A single tyrosine on the target accepted the close company of three binder side chains in the starting design: two tryptophans and a methionine. It belonged to a largely helical patch on PilT, the twitching motility protein from Rickettsiales, and its partner was a 76-residue minibinder.

The target sequence: MKAVFDTNILIDYLSGNLLTYKELKLYKNPQISIITKMEILVGASKDNQEMIREFLDNFTIINLNEEIAEVTVGIRKEHKIKLPDAIIWATAKYSNSLLITRNTKDFPAQAPDIKIPYNI

The starting binder: MVRAPREELLEIRRQLRELIEEAKEVPSLWPYWMKRFILQAIENALNGGEWIDIPENEIIAARRVVEVFKEELKKF

Structure prediction before any mutation:
Amino acid sequence: MKAVFDTNILIDYLSGNLLTYKELKLYKNPQISIITKMEILVGASKDNQEMIREFLDNFTIINLNEEIAEVTVGIRKEHKIKLPDAIIWATAKYSNSLLITRNTKDFPAQAPDIKIPYNI
Amino acid sequence: MVRAPREELLEIRRQLRELIEEAKEVPSLWPYWMKRFILQAIENALNGGEWIDIPENEIIAARRVVEVFKEELKKF
């Protein structure tokens, strides 16, 4: 099974949350949206930039394209979700992957393609 | 921010360096990176003072990461 990891999961990992690394181990080829890479790097200190880039290279990074944009539009019309979150979910759909996230507020938890791996 | 004894952070640093070194023969991707990020947080916080200001979440994570990975090494 393939997975796209939401930004909050990566932030948990970078903060030493041990439940996160157990979830990451379940997938041979973990994926992230280019949006997640951007969000992580925006939040990174200058001292950590190089290390974080090396870490992120362990993920398959999926760029925004026309197909993902069309899926994003559909998500926005159907759900009241902020554009960055809609792009991340659209990336998972485009890649035929689960979306791994802790965001139960914005994502419908009952959606069959969304996995909530743990609660904090 | 909380204040932690410098000697505690030095011991955590020593333990993390040892755990990273012991894993070099068969490094596991995710435990390796977690130890690396925590080690970097400790190194960034350290200075010459007896008491070190460090974000509370970082010192809690450091203590927990060392505890967990030391426990795993004791098993055979």
């Amino acid at each position: 099974m393939k997975a796209v990891f939401d930004t909050n999961i990566l932030i948990d990992y970078l903060s030493g949350n041990l439940l996160t690394y157990k979830e990451l181990k379940l997938y041979k080829n973990p994926q992230i949206s280019i949006i997640t890479k951007m969000e992580i790097l925006v939040g990174a200190s200058k001292d950590n930039q190089e290390m974080i880039r090396e870490f992120l290279d362990n993920f398959t990074i999926i760029n925004l394209n026309e197909e993902i944009a069309e899926v994003t539009v559909g998500i926005r019309k159907e759900h009241k979700i902020k554009l960055p979150d809609a792009i991340i979910w659209a990336t998972a759909k485009y890649s035929n992957s689960l979306l791994i996230t802790r965001n139960t507020k914005d994502f419908p938890a009952q959606a069959p393609d969304i996995k909530i791996p743990y609660n904090i | 921010m909380v204040r932690a004894p410098r000697e505690e952070l030095l011991e955590i640093r020593r333990q993390l360096r040892e755990l990273i070194e012991e894993a070099k023969e068969v490094p596991s991707l995710w435990p390796y990176w977690m130890k690396r990020f925590i080690l970097q947080a400790i190194e960034n916080a350290l200075n010459g003072g007896e008491w070190i200001d460090i974000p509370e979440n970082e010192i809690i994570a450091a203590r927990r990461v060392v505890e967990v990975f030391k426990e795993e090494l004791k098993k055979f």

All structures and binding changes here were computed, not measured in the lab. That tyrosine was the target's Tyr13. The binder's second helix lay across it, while the third reached the target's Gly16, Leu18 and Tyr21. Each trial altered the best design so far, which we'll call the baseline.

## Trial 1

After Ile38Val + Arg64Tyr + Glu72Thr, the binder showed a predicted loss in affinity relative to the baseline. Its Ile38 had rested on the target's Gly16, while Arg64 and Glu72 had grazed the target's Leu18 and Tyr21. Valine may have been too short, but the variant could not be placed reliably, and no single substitution could be blamed.

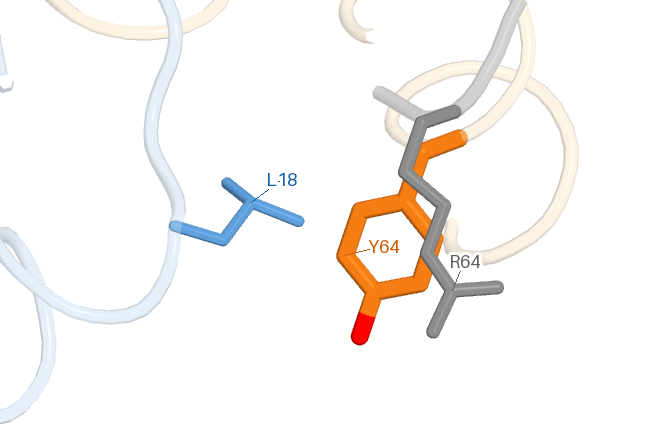
Arg64Tyr beside the target's Leu18, with the old side chain gray, the new one orange and the target blue. Only one of the repeated predictions is pictured each time, with dashes for its possible hydrogen bonds; the text counts only contacts that most of the models share.

## Trial 2

The likely effect of Val68Phe was weaker modelled binding. The binder's Val68, on the third helix, had sat against the target's Leu18. Phenylalanine offered more hydrophobic surface, but no dependable complex emerged, so the contacts left the loss unexplained.

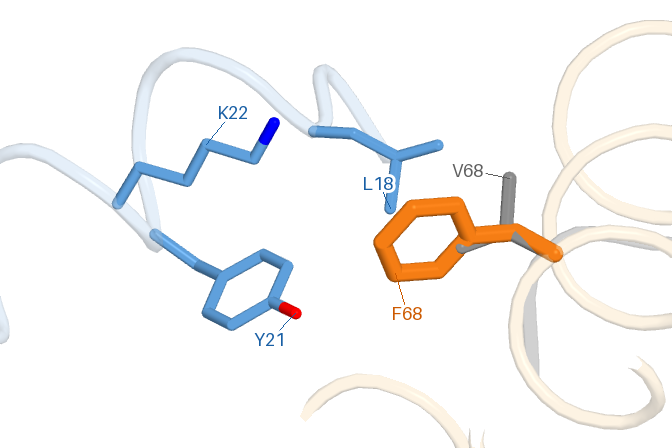
Val68Phe laid onto the earlier pose, with the target's Leu18, Tyr21 and Lys22.

## Trial 3

Predicted binding after Val26Ile: reduced, tentatively. This binder loop residue had made no lasting contact with the target, and the variant's placement was uncertain. Perhaps the extra carbon disturbed the loop leading into the second helix.

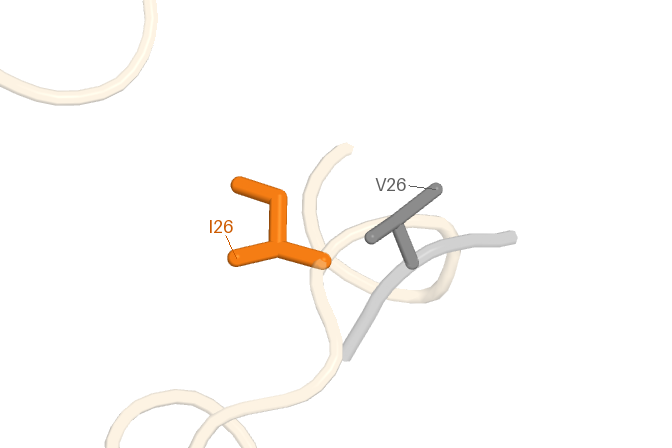
Val26Ile laid onto the earlier pose, with no target residue close enough to draw.

## Trial 4

The thing to know about Met34Leu + Ile38Met + Glu72Arg is that it weakened the predicted interaction. The binder's Met34 had made a backbone hydrogen bond to the target's Tyr13 and nestled among that ring, Gly16, Leu18 and Tyr21. Branched leucine may have fitted less well than flexible methionine, though two other residues changed and no clear pose resulted.

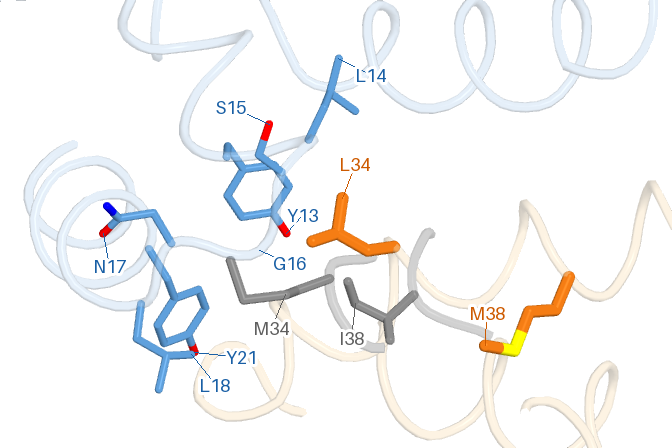
Met34Leu + Ile38Met with the target's Tyr13 through Leu18, and Tyr21.

## Trial 5

After Arg36Lys + Val65Ile + Glu72Pro, computed affinity fell below the baseline's. The original residues had only brushed the target's Met51, Gly16 and Tyr21, respectively. Proline lacks the backbone hydrogen that holds a helix together and might have distorted the third helix, but there was no trustworthy complex to check.

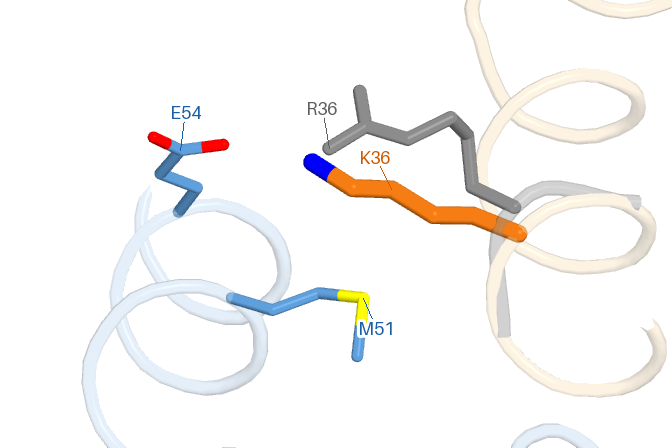
Arg36Lys near the target's Met51 and Glu54.

## Trial 6

The likely effect of Leu29Pro was much stronger predicted binding. Leucine and proline both lay against the target's Asn58, so the contacts didn't explain it. But notice the location, at the start of the binder's second helix. Proline often suits a first turn, and it may have steadied the neighboring Trp30, which met the target's Tyr13, Tyr21, Phe55 and Phe59. This became the baseline.

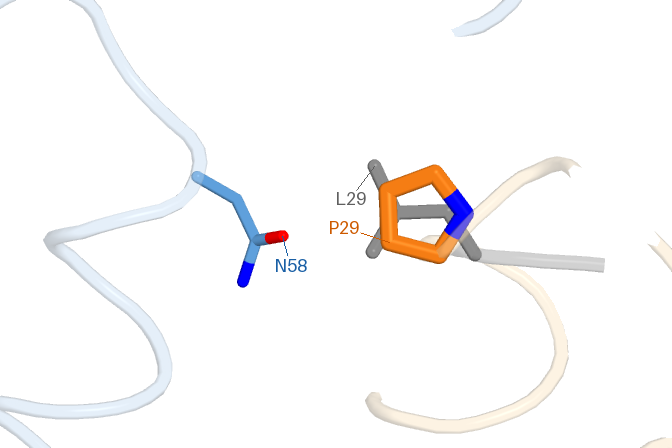
Leu29Pro beside the target's Asn58.

## Trial 7

Modelled binding after Arg64Glu: reduced, tentatively. On the third helix, glutamate settled against the target's Leu18, which arginine had only skimmed. Elsewhere, the binder's Phe37 gained the target's Tyr13, while its Trp30 lost the target's Lys25. Closer contact need not help: a carboxylate plausibly made a poor neighbor for leucine.

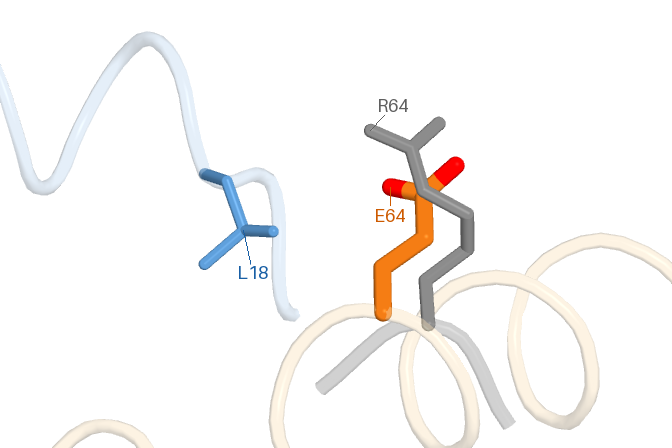
Arg64Glu beside the target's Leu18.

## Trial 8

The thing to know about Ala41Lys + Val68Phe is that it greatly strengthened the predicted interaction. Where valine had reached only the target's Leu18, phenylalanine also covered Tyr21 and Lys22. The binder's Lys41 just reached the target's Leu14, and its Val65 closed onto the target's Gly16, although its Trp30 let go of the target's Lys25.

It's tempting to credit the ring, but remember that Val68Phe alone had lost in trial 2. It may have needed the binder's Pro29, Lys41 or both. The pair joined the baseline.

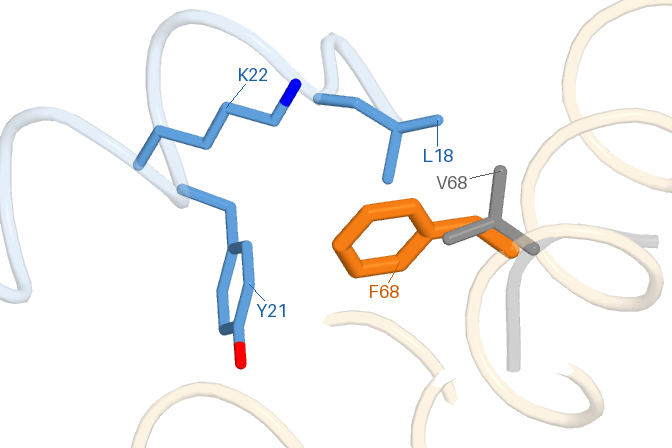
Val68Phe with the target's Leu18, Tyr21 and Lys22.

## Trial 9

After Pro27Gly + Ser28Ala, the binder showed a large predicted loss in affinity. Neither loop residue had steadily touched the target, and the variant found no convincing pose. Together they might have altered the approach to the second helix, but the contacts gave no answer.

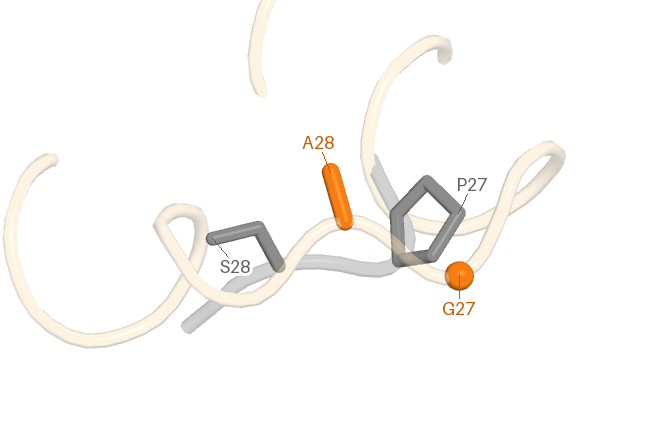
Pro27Gly + Ser28Ala, with no target residue in drawing range.

## Trial 10

The expected effect of Gln40Val + Phe69Met was much weaker binding. The binder's Gln40 had hydrogen-bonded to the target's Asn48 and leaned on Met51, while its Phe69 had met the target's Tyr21. Neither replacement held a steady contact, and the pose changed. Valine cannot make that bond and methionine has no ring, so either loss could have mattered.

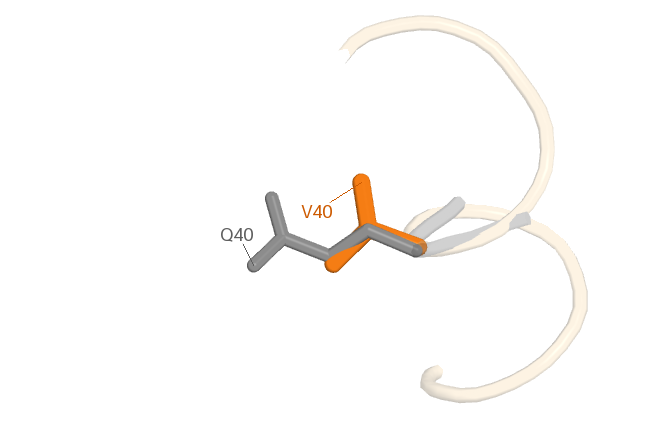
Gln40Val, with the old binder laid onto the new pose and no target residue near enough to draw.

## Trial 11

Predicted binding after Trp30Ala + Met34Leu + Phe69Ile: sharply reduced, with no reliable placement. The binder's Trp30 had touched the target's Tyr13, Tyr21, Leu24, Pro30, Phe55, Asn58 and Phe59. Alanine presumably left that largely aromatic pocket empty, although the other substitutions also altered residues facing the target's Tyr21.

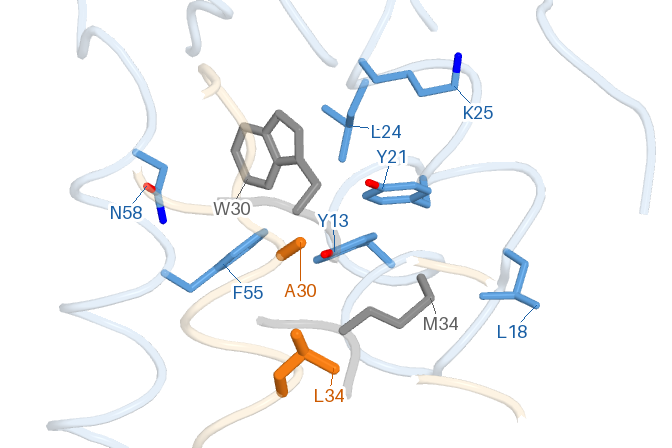
Trp30Ala + Met34Leu among target residues including Tyr13, Tyr21, Leu24 and Phe55.

## Trial 12

The thing to know about Phe37Val + Phe68Arg + Phe69Ile is that it greatly weakened the modelled interaction. The binder's Phe37 had spanned the target's Leu14, Met51, Ile52 and Phe55, and valine kept only Leu14. Its Arg68 scarcely reached the target's Leu18, and its Ile69 held nothing steadily. Despite some new contacts elsewhere, the binder's Ile38 and Val65 also left the target's Gly16. Removing three rings probably cost too much hydrophobic packing.

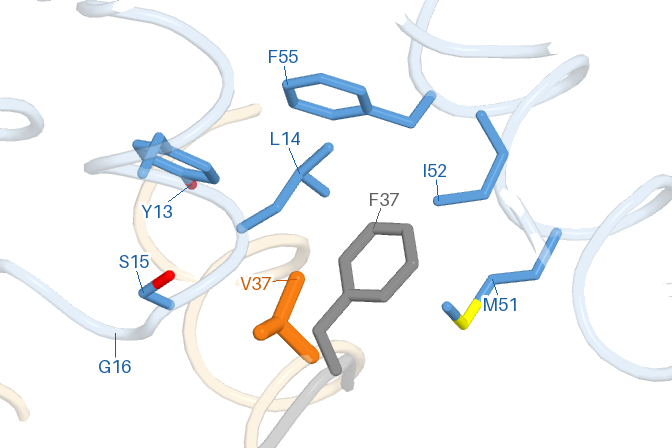
Phe37Val with target residues including Leu14, Met51, Ile52 and Phe55.

## Trial 13

After Trp30Phe + Trp33Gln + Arg36Lys, computed affinity dropped far below the baseline's. The binder's Phe30 kept most of tryptophan's partners but lost the target's Tyr21, as did the binder's Met34 and Phe69. At position 33, glutamine kept the target's Phe55 and hydrogen-bonded to Asn58, but gave up Tyr13, Met51 and Glu54. The new lysine still met the target's Met51. Added hydrogen bonding apparently could not replace broad aromatic coverage.

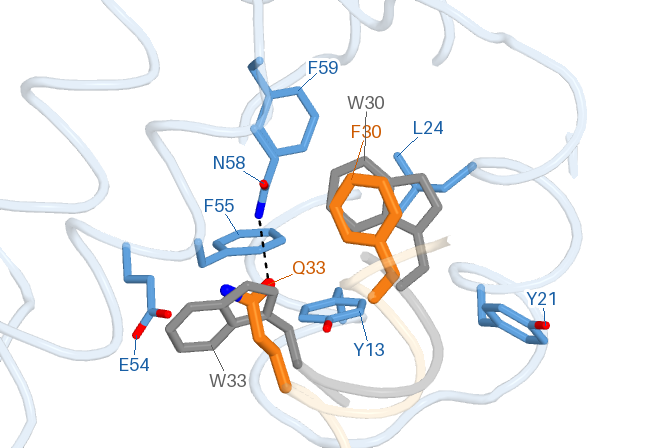
Trp30Phe + Trp33Gln with target residues including Tyr13, Tyr21, Phe55 and Asn58.

## Trial 14

The likely effect of Trp33Met + Arg64Glu was much weaker predicted binding. Methionine retained the target's Tyr13, Glu54 and Phe55 but lost Met51, while binder position 64 still only grazed the target's Leu18. Losing the flat indole ring was a plausible cause, though Arg64Glu had already done harm alone.

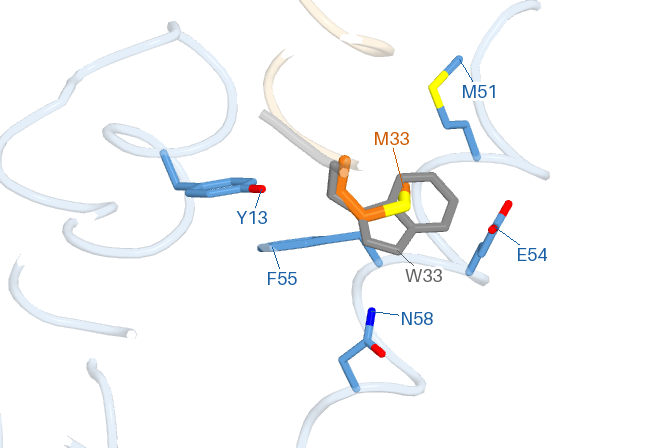
Trp33Met with the target's Tyr13, Met51, Glu54, Phe55 and Asn58.

## Trial 15

Computed binding after Trp30Leu + Met34Phe + Ile38Leu: greatly reduced. These residues, on successive turns of the second helix, had together covered the target's Tyr13, Gly16 and Tyr21. Shrinking one and reshaping the others may have spoiled the fit, but no credible pose showed how.

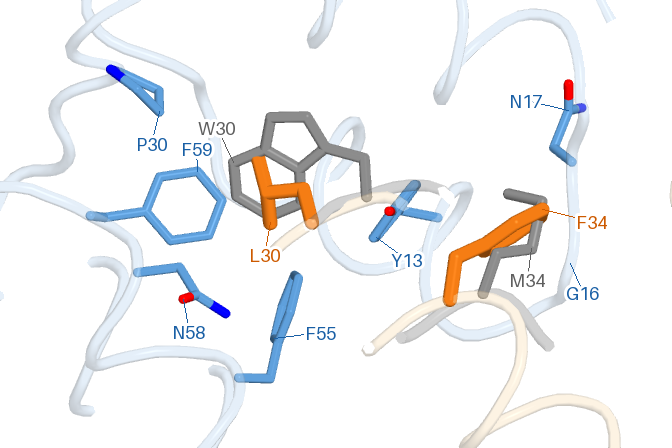
Trp30Leu + Met34Phe with target residues including Tyr13, Gly16, Phe55 and Phe59.

## Trial 16

The thing to know about Glu11Ser + Pro27Gly + Lys35Leu is that it strengthened the predicted interaction. These positions, in the first helix, loop and second helix, had no steady target contact before or after. Yet the binder's Phe69 gained the target's Leu18, and its Glu72 packed against and hydrogen-bonded to the target's Tyr21, which its Met34 released. The effect was presumably indirect, and no substitution could be singled out. All three were kept, including Pro27Gly, which had lost in different company in trial 9.

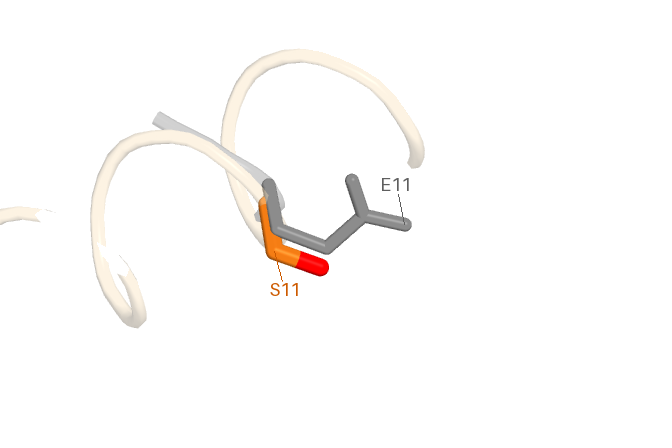
Glu11Ser, with no target residue close enough to show.

## The resulting design

The best design carried Glu11Ser + Pro27Gly + Leu29Pro + Lys35Leu + Ala41Lys + Val68Phe. It was predicted to bind far better than the start, with a confidently modelled interface.

Its sequence: MVRAPREELLSIRRQLRELIEEAKEVGSPWPYWMLRFILQKIENALNGGEWIDIPENEIIAARRVVEFFKEELKKF

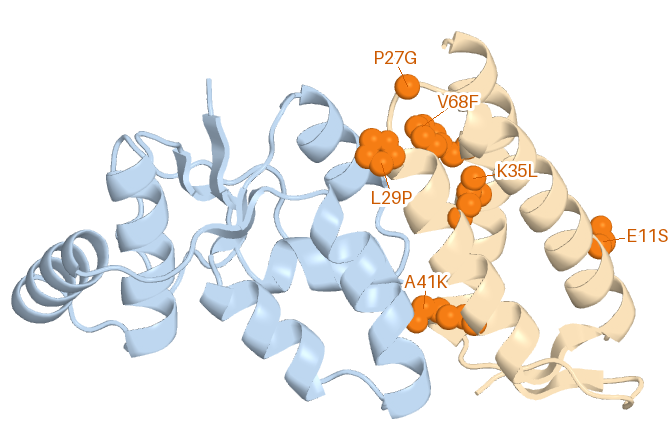
The whole final complex, with the target pale blue, the binder pale orange and side chains that differ from the start as orange spheres.

So what did this target want? The predictions favored large hydrophobic side chains along the binder's second helix: tryptophans at 30 and 33, methionine at 34 and phenylalanine at 37, gathered around the target's Tyr13 and Phe55. They favored proline at 29, the only substitution to improve the design by itself, and retained a glutamine at 40 that could hydrogen-bond to the target's Asn48.

On the third helix, with Pro29 and Lys41 in place, they favored phenylalanines at 68 and 69 over the target's Leu18 and Tyr21, and a glutamate at 72 that reached Tyr21 and formed a salt bridge with the target's Lys25. They argued against glutamate at binder position 64, isoleucine at 26, and combinations that traded the interface's aromatic rings for smaller or polar side chains.